Minibinder design against a HypC/HybG/HupF family chaperone

The target is a HypC/HybG/HupF family hydrogenase formation chaperone from the TACK group.

Target sequence, possibly one domain of the protein: MCLGIPARIVNVKGDRAVVDFGGVTREVDTSLIEVSPGDYVIVHAGIVISKVDREEAEETLKLLKEIVEAISGREGPDG

Starting binder sequence: SPSKIVRKVAEKLKKKGKTPVARMAAPLLSPIYPDDEEEDDDDADAEADRIVDVLEENPSLMARIERIYYRQAARA

The predicted pose of the binder on its target:
Amino acid sequence: MCLGIPARIVNVKGDRAVVDFGGVTREVDTSLIEVSPGDYVIVHAGIVISKVDREEAEETLKLLKEIVEAISGREGPDG
Amino acid sequence: SPSKIVRKVAEKLKKKGKTPVARMAAPLLSPIYPDDEEEDDDDADAEADRIVDVLEENPSLMARIERIYYRQAARA
Repeated sequence: MCLGIPARIVNVKGDRAVVDFGGVTREVDTSLIEVSPGDYVIVHAGIVISKVDREEAEETLKLLKEIVEAISGREGPDG
Repeated sequence: SPSKIVRKVAEKLKKKGKTPVARMAAPLLSPIYPDDEEEDDDDADAEADRIVDVLEENPSLMARIERIYYRQAARA
């Protein structure tokens, strides 16, 4: 199973792009698929391998943001 | 490739019987914990313990990770 993680394209620099993984930005290889800022993509091993629509990506990106926030602080849910 | 921290998180979650969450550790956490070539093994183990504790303290996060895993598995 080839698990990929969604990200949003923030800025494009030739065949590389800066992407947002729900609050964490990284640079990825875009040589396989042409992308534009605002596109949602699937990243595997630092490479964009497909585009996805916003609705499909949203759940995972929100989860990543919440994980980052929980690790960075003590703002976990009441329970 | 997953960092030491990410690999240790996956191992710890698998030992706790959280295999779906363990399998999602690499894709979900690798953006947060990139390449750790120079990270001390004891430091990585301590950070992995902390991450697992955060996940266990937040069962809603664990459940959402598990849901994403099964959604991706159903597509394969």

All structures and binding effects here are computed rather than measured, and they may be mistaken.

The first mutant, L28->Y in binder helix 2, ranks lower than the starting design, which remains the incumbent. The leucine rests against target L64, and the tyrosine also reaches target I5 and T60. However, binder P27 loses target L3, and binder Q72 loses its hydrogen bond to the backbone of target G4. The bulky ring may gain its contacts at the expense of the fit elsewhere.

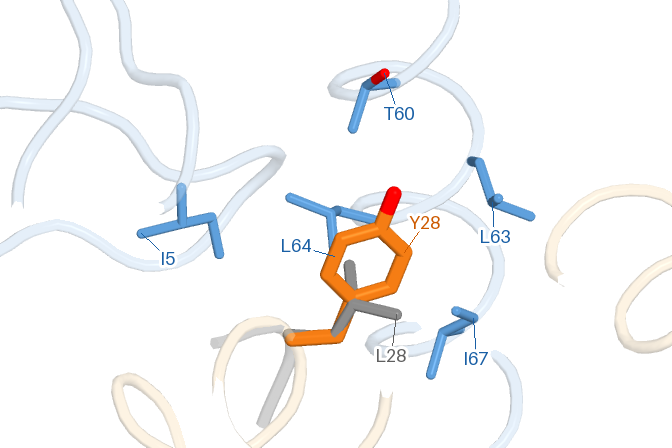
L28->Y near target I5, T60, L63, L64 and I67, with the old side chain gray, the new one orange and target residues blue. In every panel, a dashed line is a polar contact in that particular model; the text goes by what most predictions agree on, which may be fewer bonds.

L28->E/L61->K/I65->A/A73->K, spanning helices 2 and 4, is far inferior by the score. The original residues make nonpolar contacts with target M1, L63, L64 and I67, whereas the mutant cannot be placed reliably on the target. Charges and a shortened side chain probably suit this greasy surface poorly, though no single swap can be blamed.

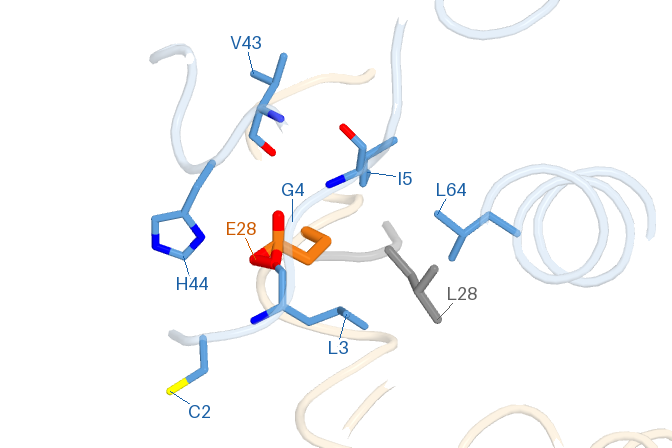
L28->E with target C2, L3, G4, I5, V43, H44 and L64.

R23->K, in helix 2, leaves the ranking about level and is not kept. Both positively charged side chains only graze target L3, so this position seems peripheral. Binder L28 picks up target I67 without evident benefit.

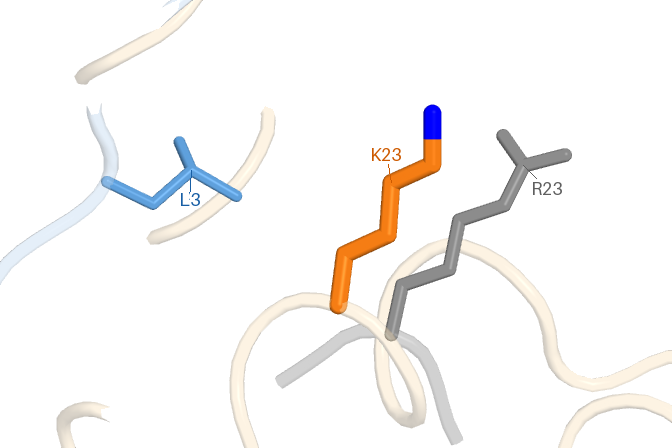
R23->K beside target L3.

L61->P/R75->A, both in helix 4, is predicted to weaken binding. Proline keeps little of the leucine's contact with target L63, and alanine gives up the arginine's salt bridge to target E56. Proline also lacks the backbone NH used in helical hydrogen bonds. Either swap could account for the decline.

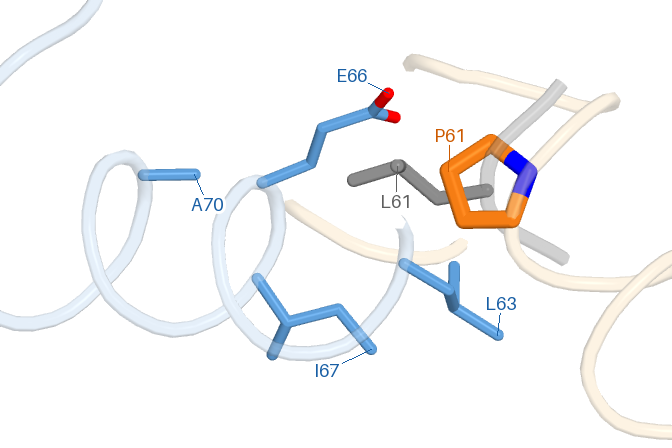
L61->P with target L63, E66, I67 and A70.

For N58->S/R67->K the predicted effect is neutral, and the starting design stays. Binder position 58 lies in a loop and has no lasting target contact with either side chain. In helix 4, lysine preserves the arginine's salt bridge to target E59, suggesting that either positive residue serves.

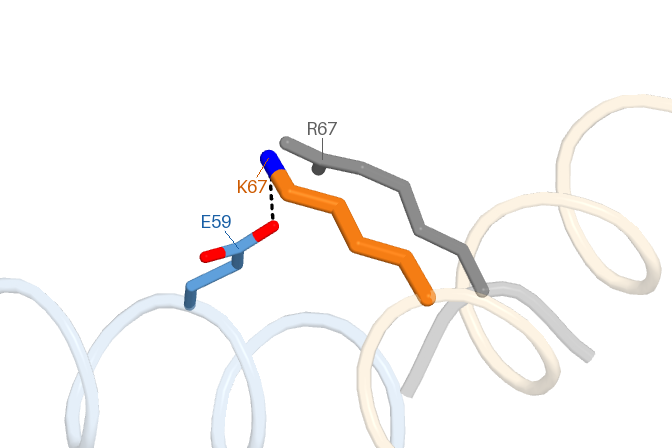
R67->K beside target E59.

L28->M, in helix 2, outperforms the starting design in silico and becomes the incumbent. Methionine retains the leucine's contact with target L64 and adds target I5 and L63, while binder P27 also settles against I5. A slender, flexible side chain can probably span this hydrophobic patch without the disturbance that tyrosine brings.

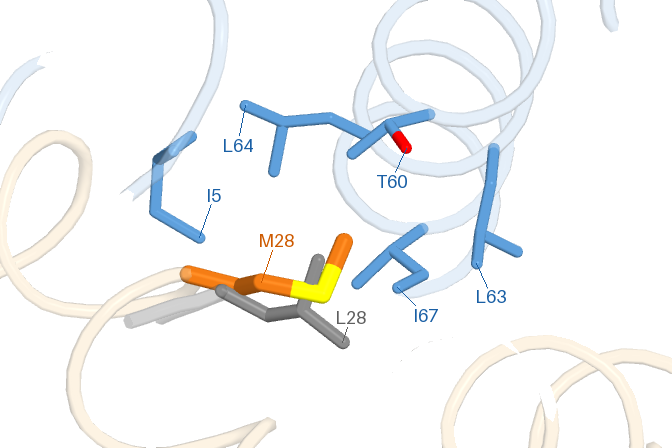
L28->M among target I5, T60, L63, L64 and I67.

T19->G/P27->A/P31->V/R50->Y ranks higher than the incumbent, and all four swaps are carried forward alongside M28. In helix 2, position 19 stays clear of the target and A27 keeps the proline's contact with target I5. Binder V31 retains the contact with target F21 and the backbone hydrogen bond to target R26, and adds target I5, V24 and L64. In helix 3, where R50 has no stable target partner, Y50 lies against target I71 and hydrogen-bonds to its backbone. Target I67 gains binder M28 but loses binder L61. The wider nonpolar coverage from V31 and Y50 is a plausible cause of the gain, but neither swap is tested alone.

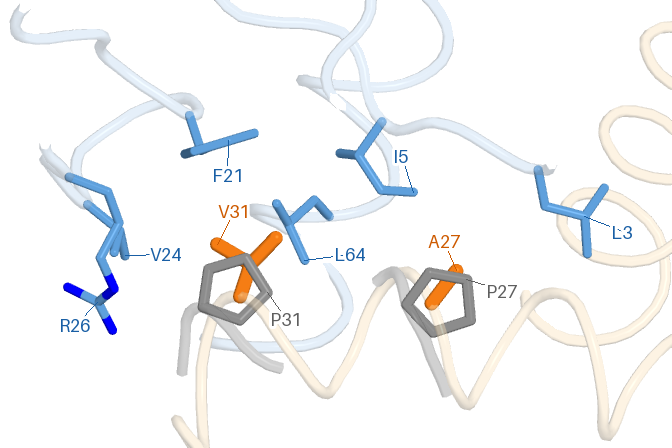
P31->V and P27->A with target L3, I5, F21, V24, R26 and L64.

L29->K/I51->V underperforms badly in silico and is dropped. In the incumbent, L29 of helix 2 brushes target I67 and I71, and I51 of helix 3 presses on target I71. The mutant yields no trustworthy model of the complex. A charge beside this nonpolar patch, together with a shorter side chain, could upset either the interface or the binder's own fold.

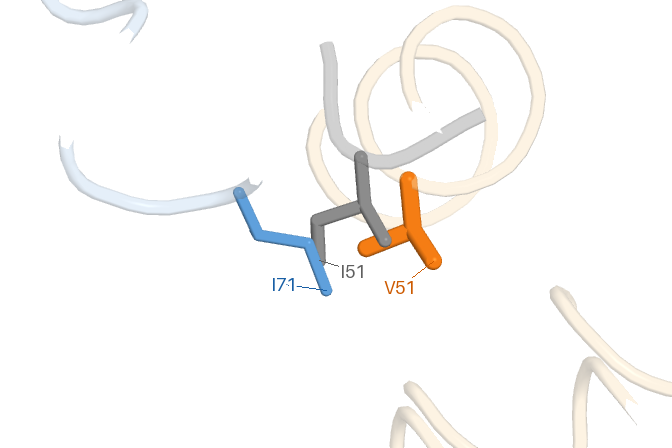
I51->V beside target I71.

L61->I, in helix 4, ranks about even with the incumbent and is not adopted. Isoleucine keeps the leucine's contact with target L63 and adds target I67, while binder R71 gains a salt bridge to target E56. The extra contacts bring no clear advantage.

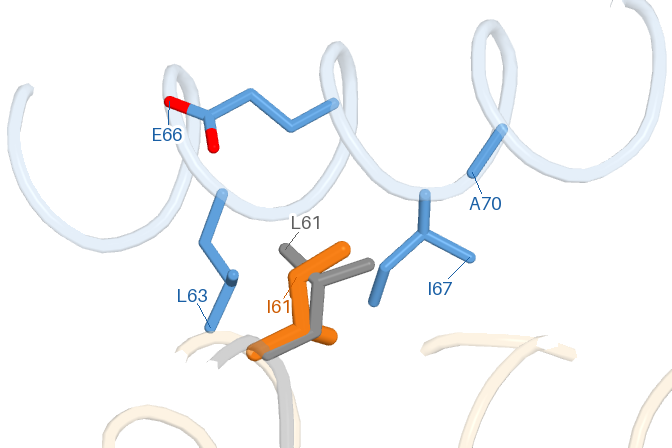
L61->I with target L63, E66, I67 and A70.

The predicted effect of I51->L/R75->P, in helices 3 and 4, is negative. Leucine meets target I71 as isoleucine does, but proline forfeits the salt bridge to target E56 and may distort the end of the helix. Like the mutant containing R75->A, this hints that the arginine matters, although a second swap clouds each case.

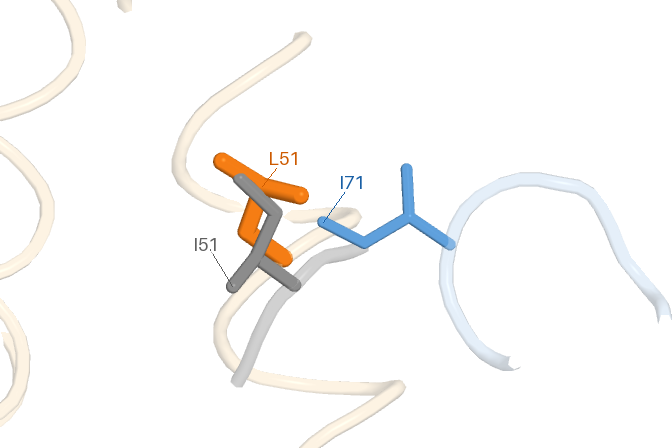
I51->L beside target I71.

V54->E/Q72->T is inferior by the score. In helix 3, valine sits against target A70, a small nonpolar partner that glutamate hardly engages. In helix 4, threonine keeps the glutamine's contact with target L3 but loses the hydrogen bond to the target G4 backbone, perhaps for lack of reach. Binder V31 and L61 also lose target L64 and L63, respectively. The cost cannot be divided between the swaps.

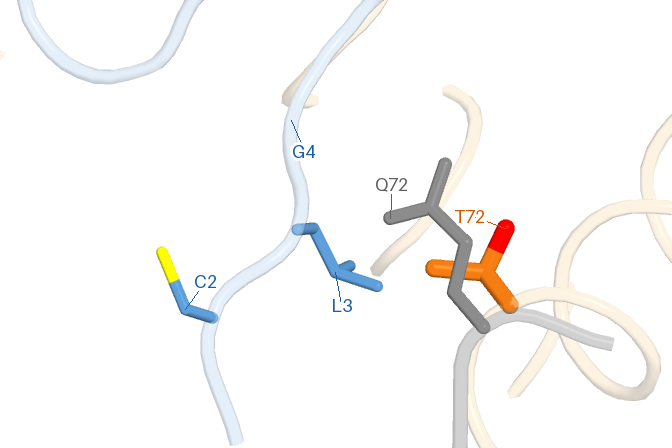
Q72->T with target C2, L3 and G4.

L61->I/A76->Q is predicted to strengthen binding, and this mutant takes over as the incumbent. Binder I61 again touches target I67 as well as L63. At the binder's C-terminus, alanine has no persistent contact, whereas the longer glutamine lies against target M1. Since L61->I alone is neutral on the same background, the gain probably comes from Q76, by itself or together with I61.

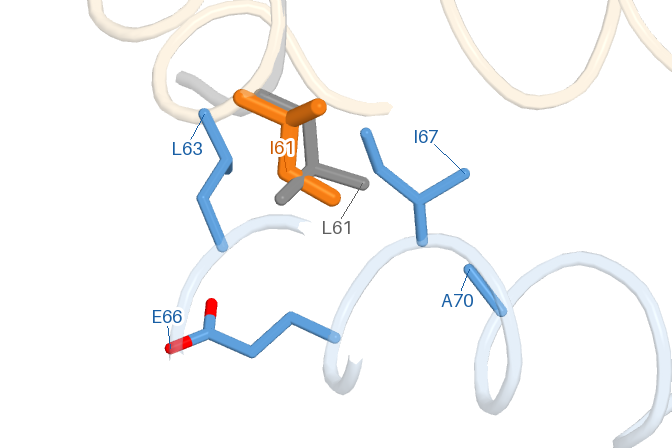
L61->I shown against target L63, E66, I67 and A70.

M28->L/I61->L/Q72->N/Q76->A, which restores three starting residues and shortens another, ranks far lower. Binder L28 holds target I5 and L64 but lets go of L63 and I67, and binder L61 only skims the target helix. Binder N72 lacks the hydrogen bond to target G4, and A76 loses target M1. Binder I65 gains target L63, but the combined loosening seems to outweigh this.

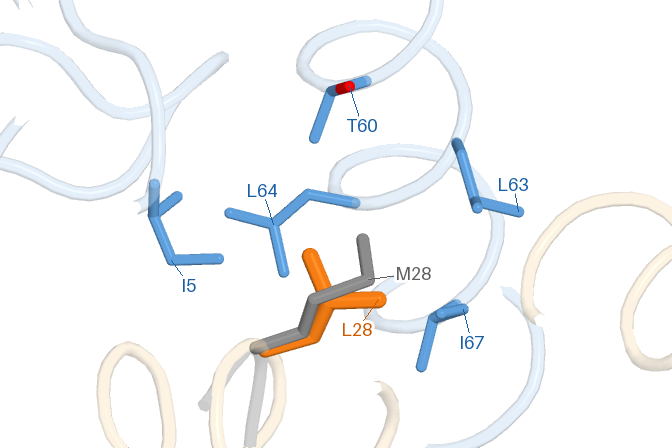
M28->L among target I5, T60, L63, L64 and I67.

R64->V, in helix 4, underperforms the incumbent in silico. Valine keeps the arginine's contact with target L63 but cannot form its salt bridge to target E66. New contacts from binder M24, I61 and I65 to target L3, E66 and L63, respectively, do not compensate. As a lone swap, this is fairly direct evidence that the charge pair contributes.

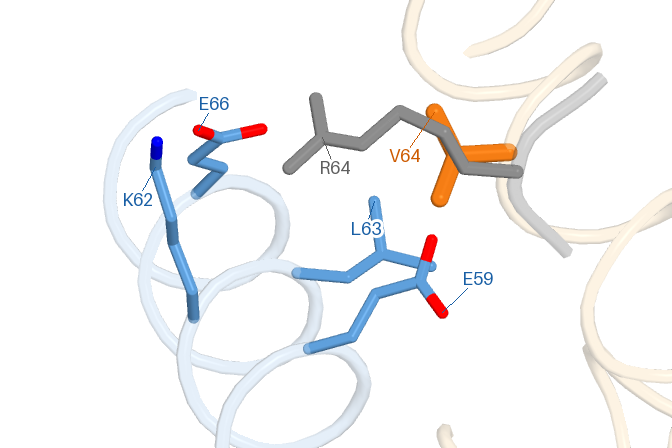
R64->V with target E59, K62, L63 and E66.

I61->Y/R64->Y/Y69->M/R71->Y, all in helix 4, has a strongly negative predicted effect. The swaps remove the arginines that pair with target E56, E59 and E66, replace the isoleucine facing target L63 and I67, and take away the ring resting on target M1 and L3. No dependable binding arrangement emerges, so lost charge pairing and crowding by the new rings remain only possible explanations.

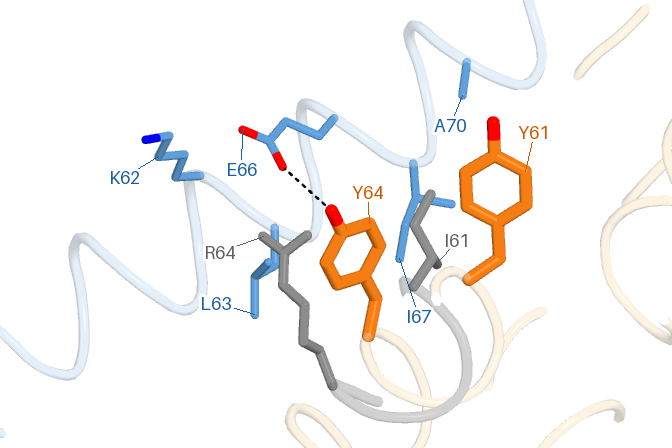
R64->Y and I61->Y with target K62, L63, E66, I67 and A70.

M28->Y, in helix 2, is predicted to weaken binding greatly. Tyrosine keeps the methionine's contacts with target I5, L63, L64 and I67, and it also touches target T60 and hydrogen-bonds to its backbone. Binder I61 gains target E66 and binder Q72 fits against target G4, while binder V31 loses target L64. These contacts do not explain so large a drop. Strain from the rigid ring is a possibility that also fits L28->Y.

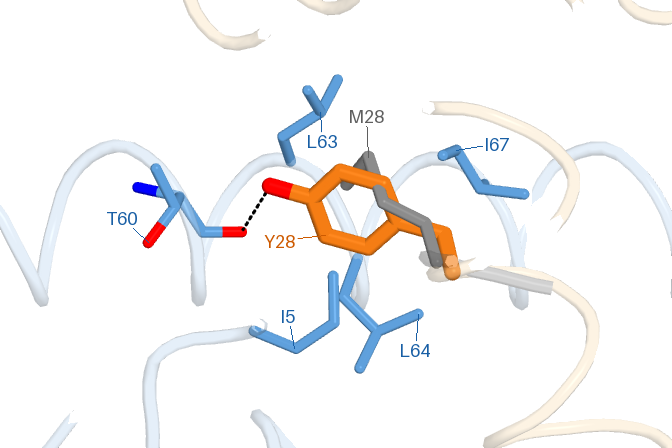
M28->Y among target I5, T60, L63, L64 and I67.

The best design overall carries T19->G/P27->A/L28->M/P31->V/R50->Y/L61->I/A76->Q. It ranks far higher than the start, and its interface is predicted with confidence.

Final binder sequence: SPSKIVRKVAEKLKKKGKGPVARMAAAMLSVIYPDDEEEDDDDADAEADYIVDVLEENPSIMARIERIYYRQAARQ

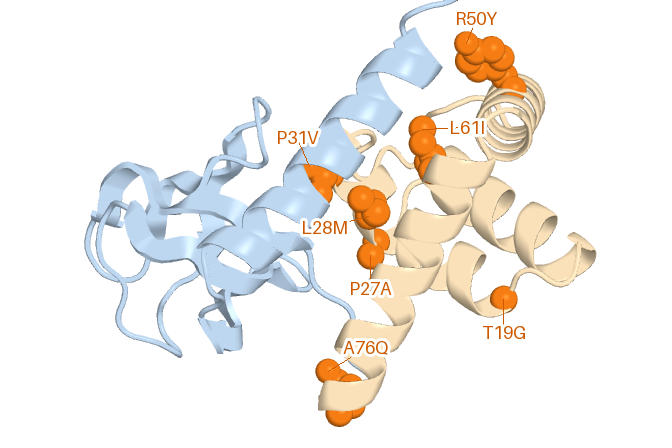
The whole final complex, with the target pale blue, the binder pale orange and side chains that differ from the start as orange spheres.

The predictions favor a binder that covers the target's hydrophobic face, formed by I5, F21, V24 and the helical stretch from T60 to I71. At binder position 28, flexible methionine does better than leucine or tyrosine. Around it, the best design uses aliphatic side chains at 27, 31, 32, 51, 54, 61, 65 and 68, with leucine and isoleucine about equal at 61. Binder Y50 extends the interface to target I71 and R74. At the target's N-terminus, binder Y69, A73 and Q76 cover M1, and binder Q72 is long enough to hydrogen-bond to the G4 backbone.

The predictions also favor positive residues along binder helix 4, opposite the target's glutamates: R64 with E66, arginine or lysine at 67 with E59, R71 with E56 and E59, and R75 with E56. The clearest things to avoid are tyrosine at binder position 28 and loss of the charge at 64. Combined swaps argue more tentatively against charges on the nonpolar face, proline in helix 4, and shorter side chains at 72. Added contacts alone are a poor guide, since a larger residue can touch more of the target and still rank lower.